# Mutating a minibinder against a YfiR family protein

The target was a YfiR family protein from Gammaproteobacteria.

Target sequence: MILLLCSPPLAADDFANEYKIKAGYLYNFTKFITWPEHDATTFNLCILGSDPFGILIDAIEKKTVKDRPIRVLRLNGFDQKIHCHIIFTGTAEGRVKNLTSQHGSIKTLTVGESQDFAAQGGMIGFVNREGRIKLQINPDAIRQGGLKISAKLLEVAEILRSTGHE

Starting binder sequence: QKIFTVEEIREKARKVPGKLPKLFERFLKARKKYLKSGSEEDREEFADAMLDLVAEFAAVPESKVGASLEEFFKTFQ

Here is the predicted structure of the unmutated complex.
């Protein structure tokens, strides 16, 4: 039982590099995507289901989006009373419409890490390309969701186009 | 596969316009302090500095930096 004798990883090495990168991307989205004006007092980053980030993403609560403090909300399931500006999910299941906020004036950015998340109607998917995490972005889905995305973020992303393109 | 030295990464960050050089130095300082102290306050500052750095790094094309985020974090595992 050699595995039972292994020392746990050192504290600085406990942060999975994948989720360091993805946490930074979630913060990046708050800087480069614009939500329509609303009266919410916080900017809500919702993690639906398993939380792979742990304390890495908690540091985002020290930051603001247009003077609103960011709040990390950890959800076990869909709750119609929770207003999310971002929903992150690790699940490959379901349609992205089941991830949207129930509050009509608050628009939701959907983010997934399944390889086909954006292709199945999600807004932003984390995809693996040759061992590197890349963004796959559907700009039409973002626009239809009432959000605006900076050209700076599009410059570093794979663009998925849902309309005909030669 | 490629593992850069800290100085190589510093040089790459210096060549990018904007906040990346300052955020990289803040990250190095916060990481060193946390690895030495292990305190909760230093861990929170390290996580905060790391989020700022990665968010800025992610906004710059890899060709302009000369490294990916994955290559960067191999140096700091």
């Amino acid at each position: 039982m050699i595995l039972l004798l292994c020392s746990p990883p050192l504290a600085a090495d406990d942060f999975a590099n994948e989720y360091k990168i993805k946490a930074g991307y979630l913060y990046n989205f708050t800087k480069f995507i614009t939500w329509p004006e609303h009266d919410a007092t916080t900017f809500n980053l919702c993690i639906l289901g398993s939380d792979p980030f742990g304390i890495l993403i908690d540091a985002i609560e020290k930051k603001t989006v247009k003077d609103r403090p960011i709040r990390v909300l950890r959800l076990n399931g869909f709750d119609q009373k929770i207003h999310c500006h971002i929903i992150f999910t690790g699940t490959a299941e379901g349609r992205v419409k089941n991830l949207t906020s129930q509050h009509g004036s608050i628009k939701t950015l959907t983010v997934g890490e399944s390889q086909d998340f954006a292709a199945q109607g999600g807004m932003i998917g984390f995809v693996n390309r040759e061992g590197r995490i890349k963004l796959q972005i559907n700009p039409d889905a973002i626009r239809q969701g009432g959000l605006k995305i900076s050209a700076k973020l599009l410059e570093v992303a794979e663009i998925l186009r849902s309309t005909g393109h030669e | 596969q490629k593992i850069f030295t800290v100085e190589e990464i510093r040089e790459k960050a210096r060549k990018v316009p904007g906040k990346l050089p300052k955020l990289f130095e803040r990250f190095l300082k916060a990481r060193k302090k946390y690895l030495k102290s292990g305190s909760e306050e230093d861990r929170e500052e390290f996580a905060d500095a790391m989020l700022d750095l990665v968010a800025e790094f992610a906004a710059v094309p890899e060709s302009k930096v000369g490294a990916s985020l994955e290559e960067f974090f191999k140096t700091f595992q």

All structures and outcomes here were predicted by a model rather than measured, and real binding may differ.

(1) The first candidate combined E41K in the binder's helix 3 with K64R in the following loop. E41 had no lasting contact with the target, while K64 formed a salt bridge with target E155. The candidate scored above the starting design and became the running best, carrying both mutations forward. Neither new side chain held a steady contact, although binder A47 now rested against target F15. The contacts did not clearly explain the gain.

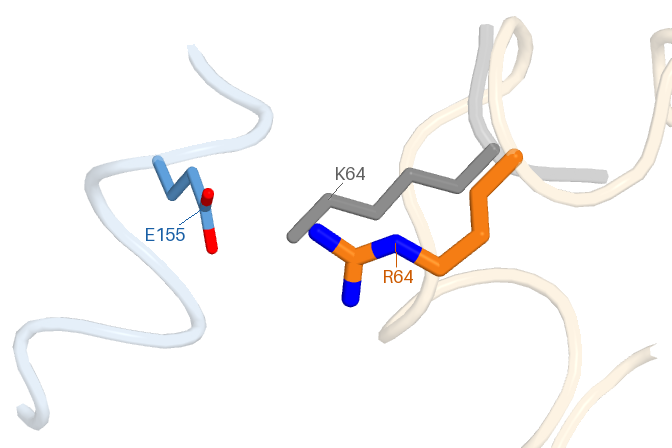
Binder mutation K64R beside target E155, with the old side chain in gray, the new one in orange and the target residue in blue. These views use one predicted model apiece and draw its polar contacts as dashes; the text counts only contacts that most of the models share.

(2) Next came L35I in helix 2 and F73W in helix 4. Binder L35 lay against target L10 and A12 and shared a backbone hydrogen bond with L10, while binder F73 touched target N17, K20 and I21. This pair scored far below the running best and was dropped. W73 kept the same neighbors, but I35 only grazed A12, and binder A47 lost target F15. Branching nearer the backbone at position 35, or the larger ring at 73, may have spoiled the fit.

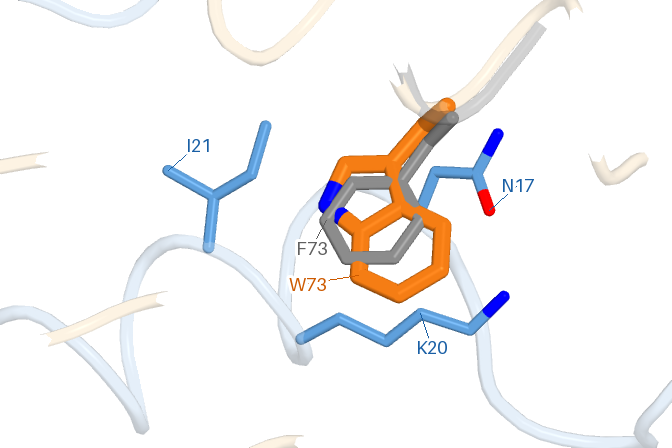
Binder mutation F73W with target N17, K20 and I21.

(3) E56D and A59N both altered helix 3, where binder E56 formed a salt bridge with target K31 and binder A59 sat against target F32. The result fell far below the running best, so neither was kept. Both positions lost their contacts, and in the binder's loop P61 left target V156 and E62 lost its bridge to target R132. Aspartate may have been too short to reach the lysine, and a polar amide may have fitted poorly against the aromatic ring.

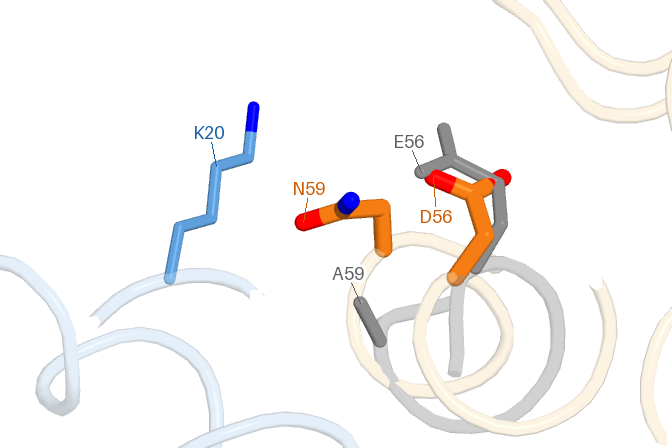
Binder mutations A59N and E56D with target K20, the old binder overlaid on the new pose.

(4) This candidate paired Y34F in helix 2 with E71L in helix 4. Binder Y34 touched target L10 and D13, and binder E71 made a salt bridge with target R132. It scored far below the running best and was set aside. The model could not place the binder with confidence, leaving no new contacts to interpret. Removing the charge that faced R132 was a plausible cause, though the tyrosine's hydroxyl disappeared at the same time.

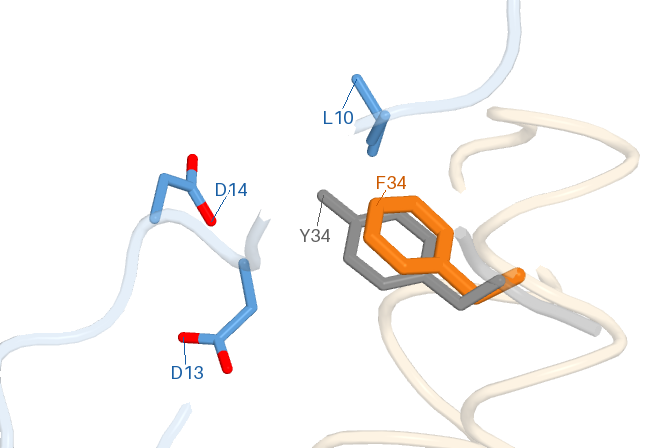
Binder mutation Y34F with target L10, D13 and D14, the variant overlaid on the earlier design's pose.

(5) Y34M was tried with A55I. Binder Y34 lay against target L10 and D13, while A55, in helix 3, nestled against target Y27 and N28, with a backbone hydrogen bond to N28. Scoring far below the running best, the candidate was discarded. No reliable binding arrangement emerged. A branched isoleucine may have been too large for the space that alanine occupied, but its effect could not be separated from the loss of the ring at position 34.

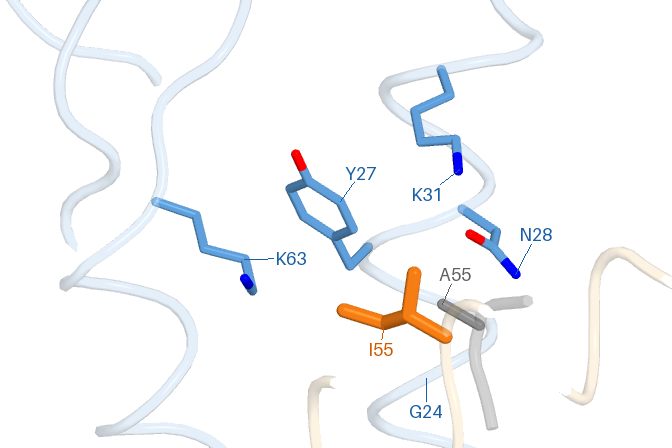
Binder mutation A55I with target G24, Y27, N28, K31 and K63.

(6) Here Y34R accompanied R64K, a return to the original lysine. Binder Y34 touched target L10 and D13, whereas binder R64 had no steady partner. The candidate scored below the running best, which retained Y34 and R64. R34 hydrogen-bonded to the backbone of target A12, and K64 found no lasting contact. Meanwhile, binder R43 and A47 lost target F15, and binder F46 lost target D13. The new hydrogen bond may not have made up for that lost packing.

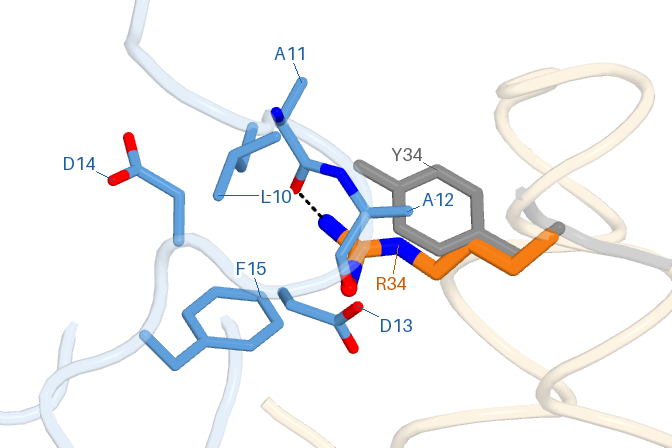
Binder mutation Y34R with target residues L10 through F15.

(7) A55Q and E71R replaced the binder alanine beside target Y27 and N28 and the binder glutamate paired with target R132. Together they scored far below the running best and were rejected. The binder's placement became uncertain. Glutamine, like isoleucine, may have crowded the site at position 55, while arginine at 71 would be expected to repel R132. Either could have accounted for the drop.

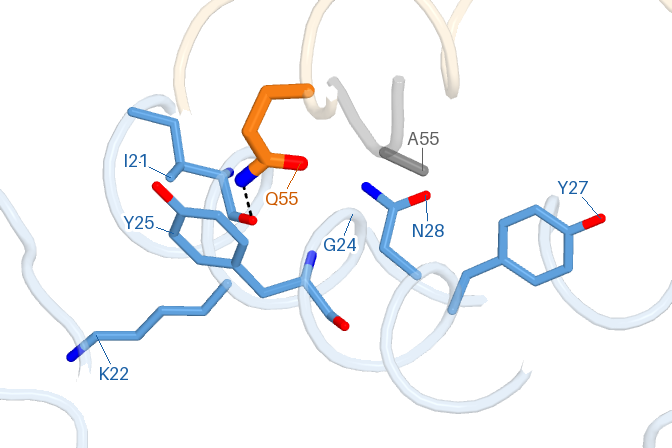
Binder mutation A55Q with target I21, K22, G24, Y25, Y27 and N28.

(8) The mutations in this candidate were L35A and F73Y. Binder L35 contacted target L10 and A12, and the binder's F73 ring lay along target N17, K20 and I21. The pair landed far below the running best and was not retained. The prediction gave no trustworthy pose. Alanine may have offered too little packing surface, or the added hydroxyl may have lacked room. As in candidate 2, these positions changed together, so neither could be blamed alone.

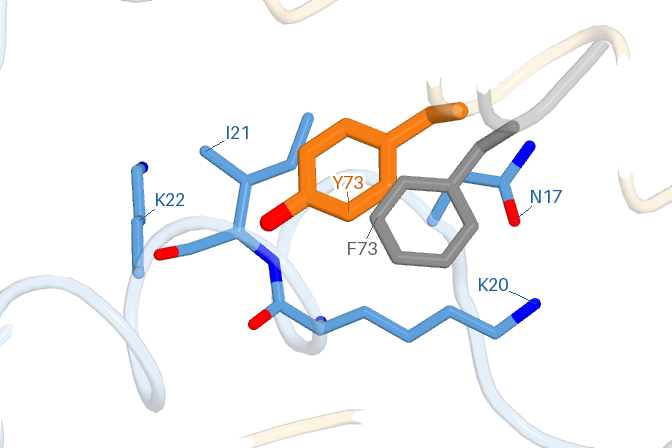
Binder mutation F73Y with target N17, K20, I21 and K22, the variant overlaid on the earlier design's pose.

(9) S68D in the loop was combined with E70Q in helix 4. Both original residues touched target R132, and E70 also met target I21 and hydrogen-bonded to the backbone of target I133. The candidate scored far below the running best and was abandoned. The binder shifted, leaving D68 without a steady contact and Q70 just brushing R132. Contacts appeared with target L10, G24 and I55, but binder A55, P61 and L69 lost their packing against target N28, V156 and I21, respectively. Glutamine is a weaker hydrogen-bond acceptor than glutamate, which may have loosened an anchor at I133.

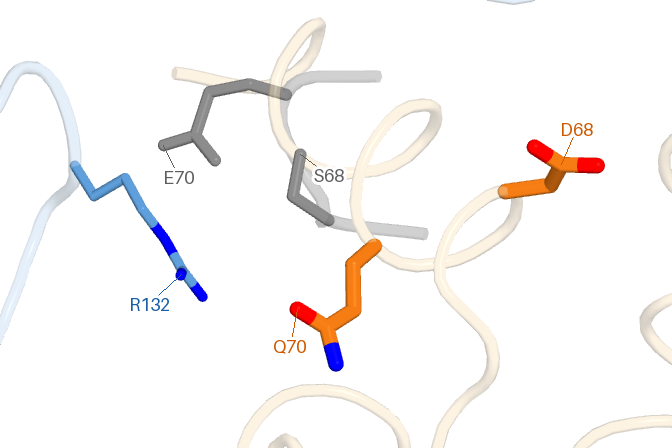
Binder mutations E70Q and S68D with target R132, the old binder overlaid on the new pose.

(10) D52W in helix 3 came with P61K in the loop. Binder D52 formed a salt bridge with target K63, and binder P61 leaned on target V156. This candidate came in far below the running best, and both mutations were dropped. The model settled on no dependable pose. Tryptophan removed a charge that complemented K63 and added considerable bulk, while losing proline may have made the loop more flexible.

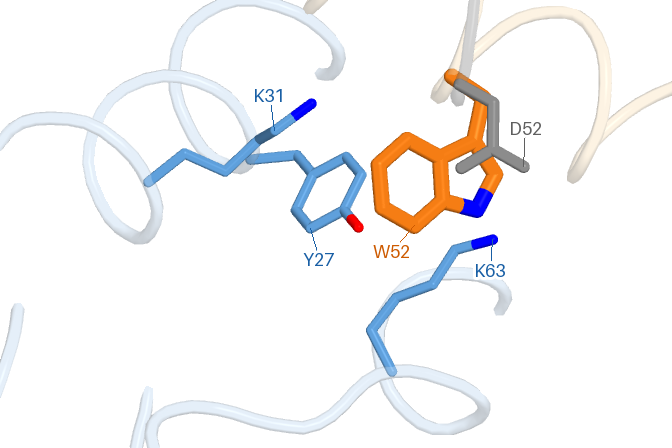
Binder mutation D52W with target Y27, K31 and K63, the variant overlaid on the earlier design's pose.

(11) M50E in helix 3 was paired with V60I in the loop. Binder M50 lay against target F15, K20 and L56, while binder V60 only grazed target V156. The candidate scored above the running best and replaced it, so both mutations were carried forward. E50 still lay along K20 and added a salt bridge to it, and I60 remained in slight contact with V156. Binder A55 gained target G24 and binder R64 bridged to target E155, although binder R43 and F46 lost contacts with the target's D13 to F15 stretch. Pairing a charge with K20 seemed the likeliest benefit, but M50E was never tested alone.

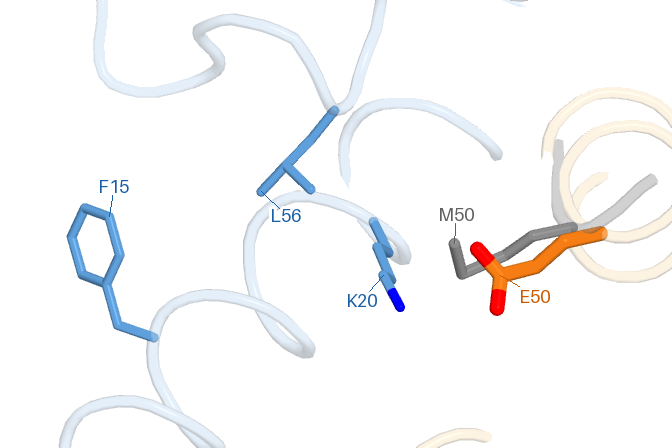
Binder mutation M50E with target F15, K20 and L56.

(12) A47V and A59S changed two alanines in helix 3. Binder A47 lightly brushed target A59, and the binder's own A59 rested on target F32. The candidate scored about level with the running best and was not adopted. Both new residues kept those contacts. Serine's small size may explain why it stayed against F32 when the asparagine of candidate 3 had not, suggesting that some polarity was tolerable here.

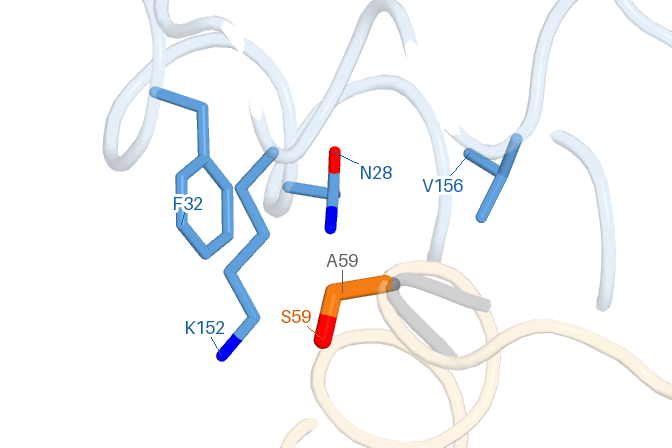
Binder mutation A59S with target N28, F32, K152 and V156.

(13) E50S and E71M replaced two binder glutamates, which formed salt bridges with target K20 and R132, respectively. The outcome was far below the running best, and both glutamates stayed. S50 had no lasting contact and M71 scarcely reached R132. Binder A55 also lost target G24, and binder R64 lost its bridge to target E155. The drop suggested that acidic partners for these basic residues mattered, without showing which mattered more.

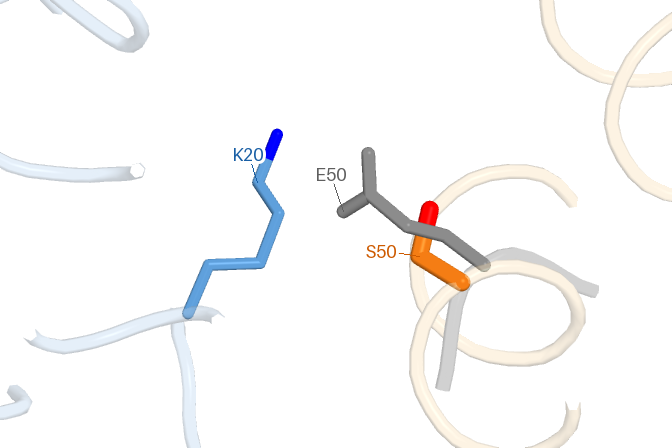
Binder mutation E50S with target K20.

(14) P61L was tried alongside Q77R at the binder's C-terminus. Binder P61 sat against target E155 and V156, while Q77 skimmed target L10, D13, D14 and N17. The pair scored roughly even with the running best, which stayed in place. L61 kept the packing on V156, and R77 only grazed D13. A nonpolar leucine apparently could stand in for proline, so the ring itself did not seem essential.

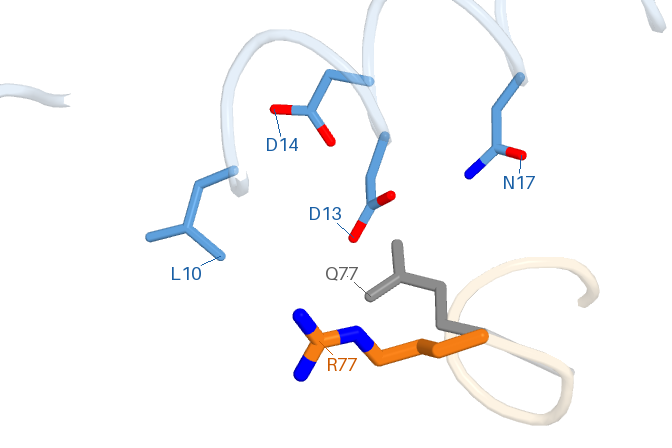
Binder mutation Q77R with target L10, D13, D14 and N17.

(15) This candidate joined E44D in helix 3 with I60F in the loop. Binder E44 made only glancing contact with target K62, as did binder I60 with target V156. It scored about the same as the running best and was not carried forward. D44 made a backbone hydrogen bond to K62, binder D48 also met K62, and F60 brushed target K152 and V156. These additions brought no evident benefit, perhaps because both mutated positions lay at the interface's margins.

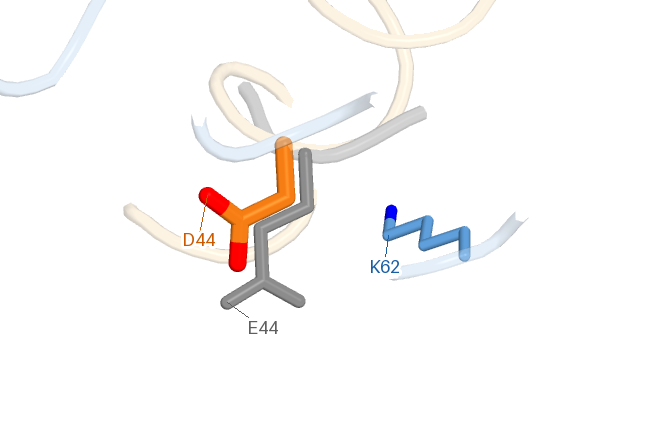
Binder mutation E44D with target K62.

(16) A13L in helix 1 and K33R in helix 2 changed binder residues that had no steady contact with the target. The candidate scored on a par with the running best, and neither mutation was kept. The new side chains also stayed out of the interface, which probably explained the lack of change.

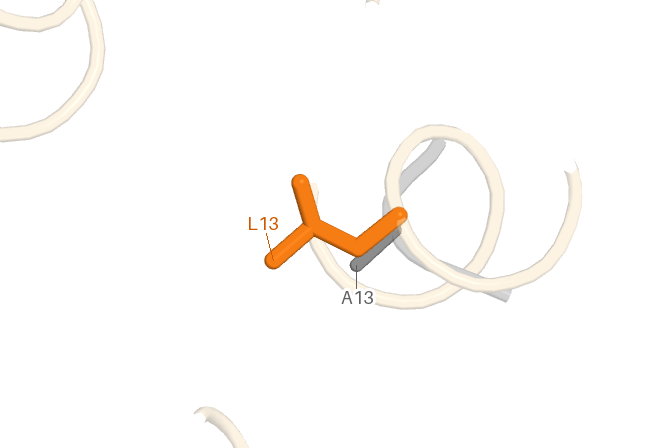
Binder mutation A13L, with no target residue close enough to be drawn.

The best design overall was candidate 11, carrying E41K, M50E, V60I and K64R. It scored far above the starting design, and its interface was predicted with confidence.

Final binder sequence: QKIFTVEEIREKARKVPGKLPKLFERFLKARKKYLKSGSEKDREEFADAELDLVAEFAAIPESRVGASLEEFFKTFQ

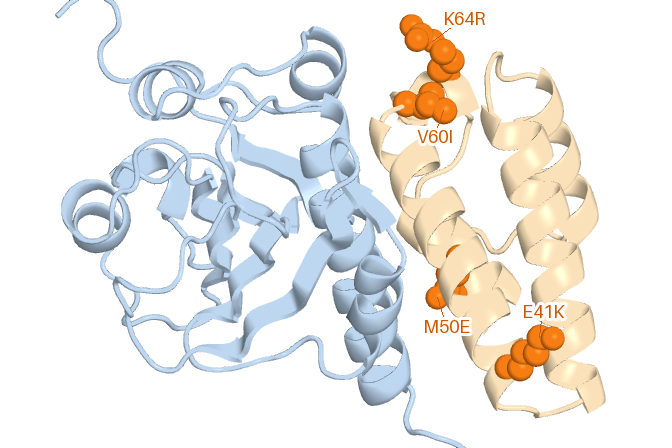
The whole final complex, with the target in pale blue, the binder in pale orange and the side chains that differ from the start as orange spheres.

The predictions favored a binder that engaged this target through helix 3, the following loop and helix 4. Its nonpolar contacts included binder L51 against target A23, Y27, A59, I60 and K63, and binder L69 and F73 against target I21. Small side chains suited the places facing the target's aromatic rings, with binder A55, A58 and A59 meeting target Y27, Y25 and F32, respectively. Serine was tolerated at binder position 59, and either proline or leucine at 61 covered target V156. Binder L51, A58 and L69 were never mutated, so their roles rested on contacts alone.

Around this packing, the predictions favored acidic residues facing the target's basic ones: binder E50 for target K20, D48 and D52 for K63, E62 for R132 and K134, and E71 for R132. Binder E70 reached the backbone of target I133, and binder R64 complemented target E155. Because mutations came in pairs, individual causes remained inferences. Within that limit, the changes to avoid in the binder were enlarging A55 or F73, replacing Y34 or L35, combining E56D with A59N, and removing the negative charges at positions 50, 52, 70 and 71.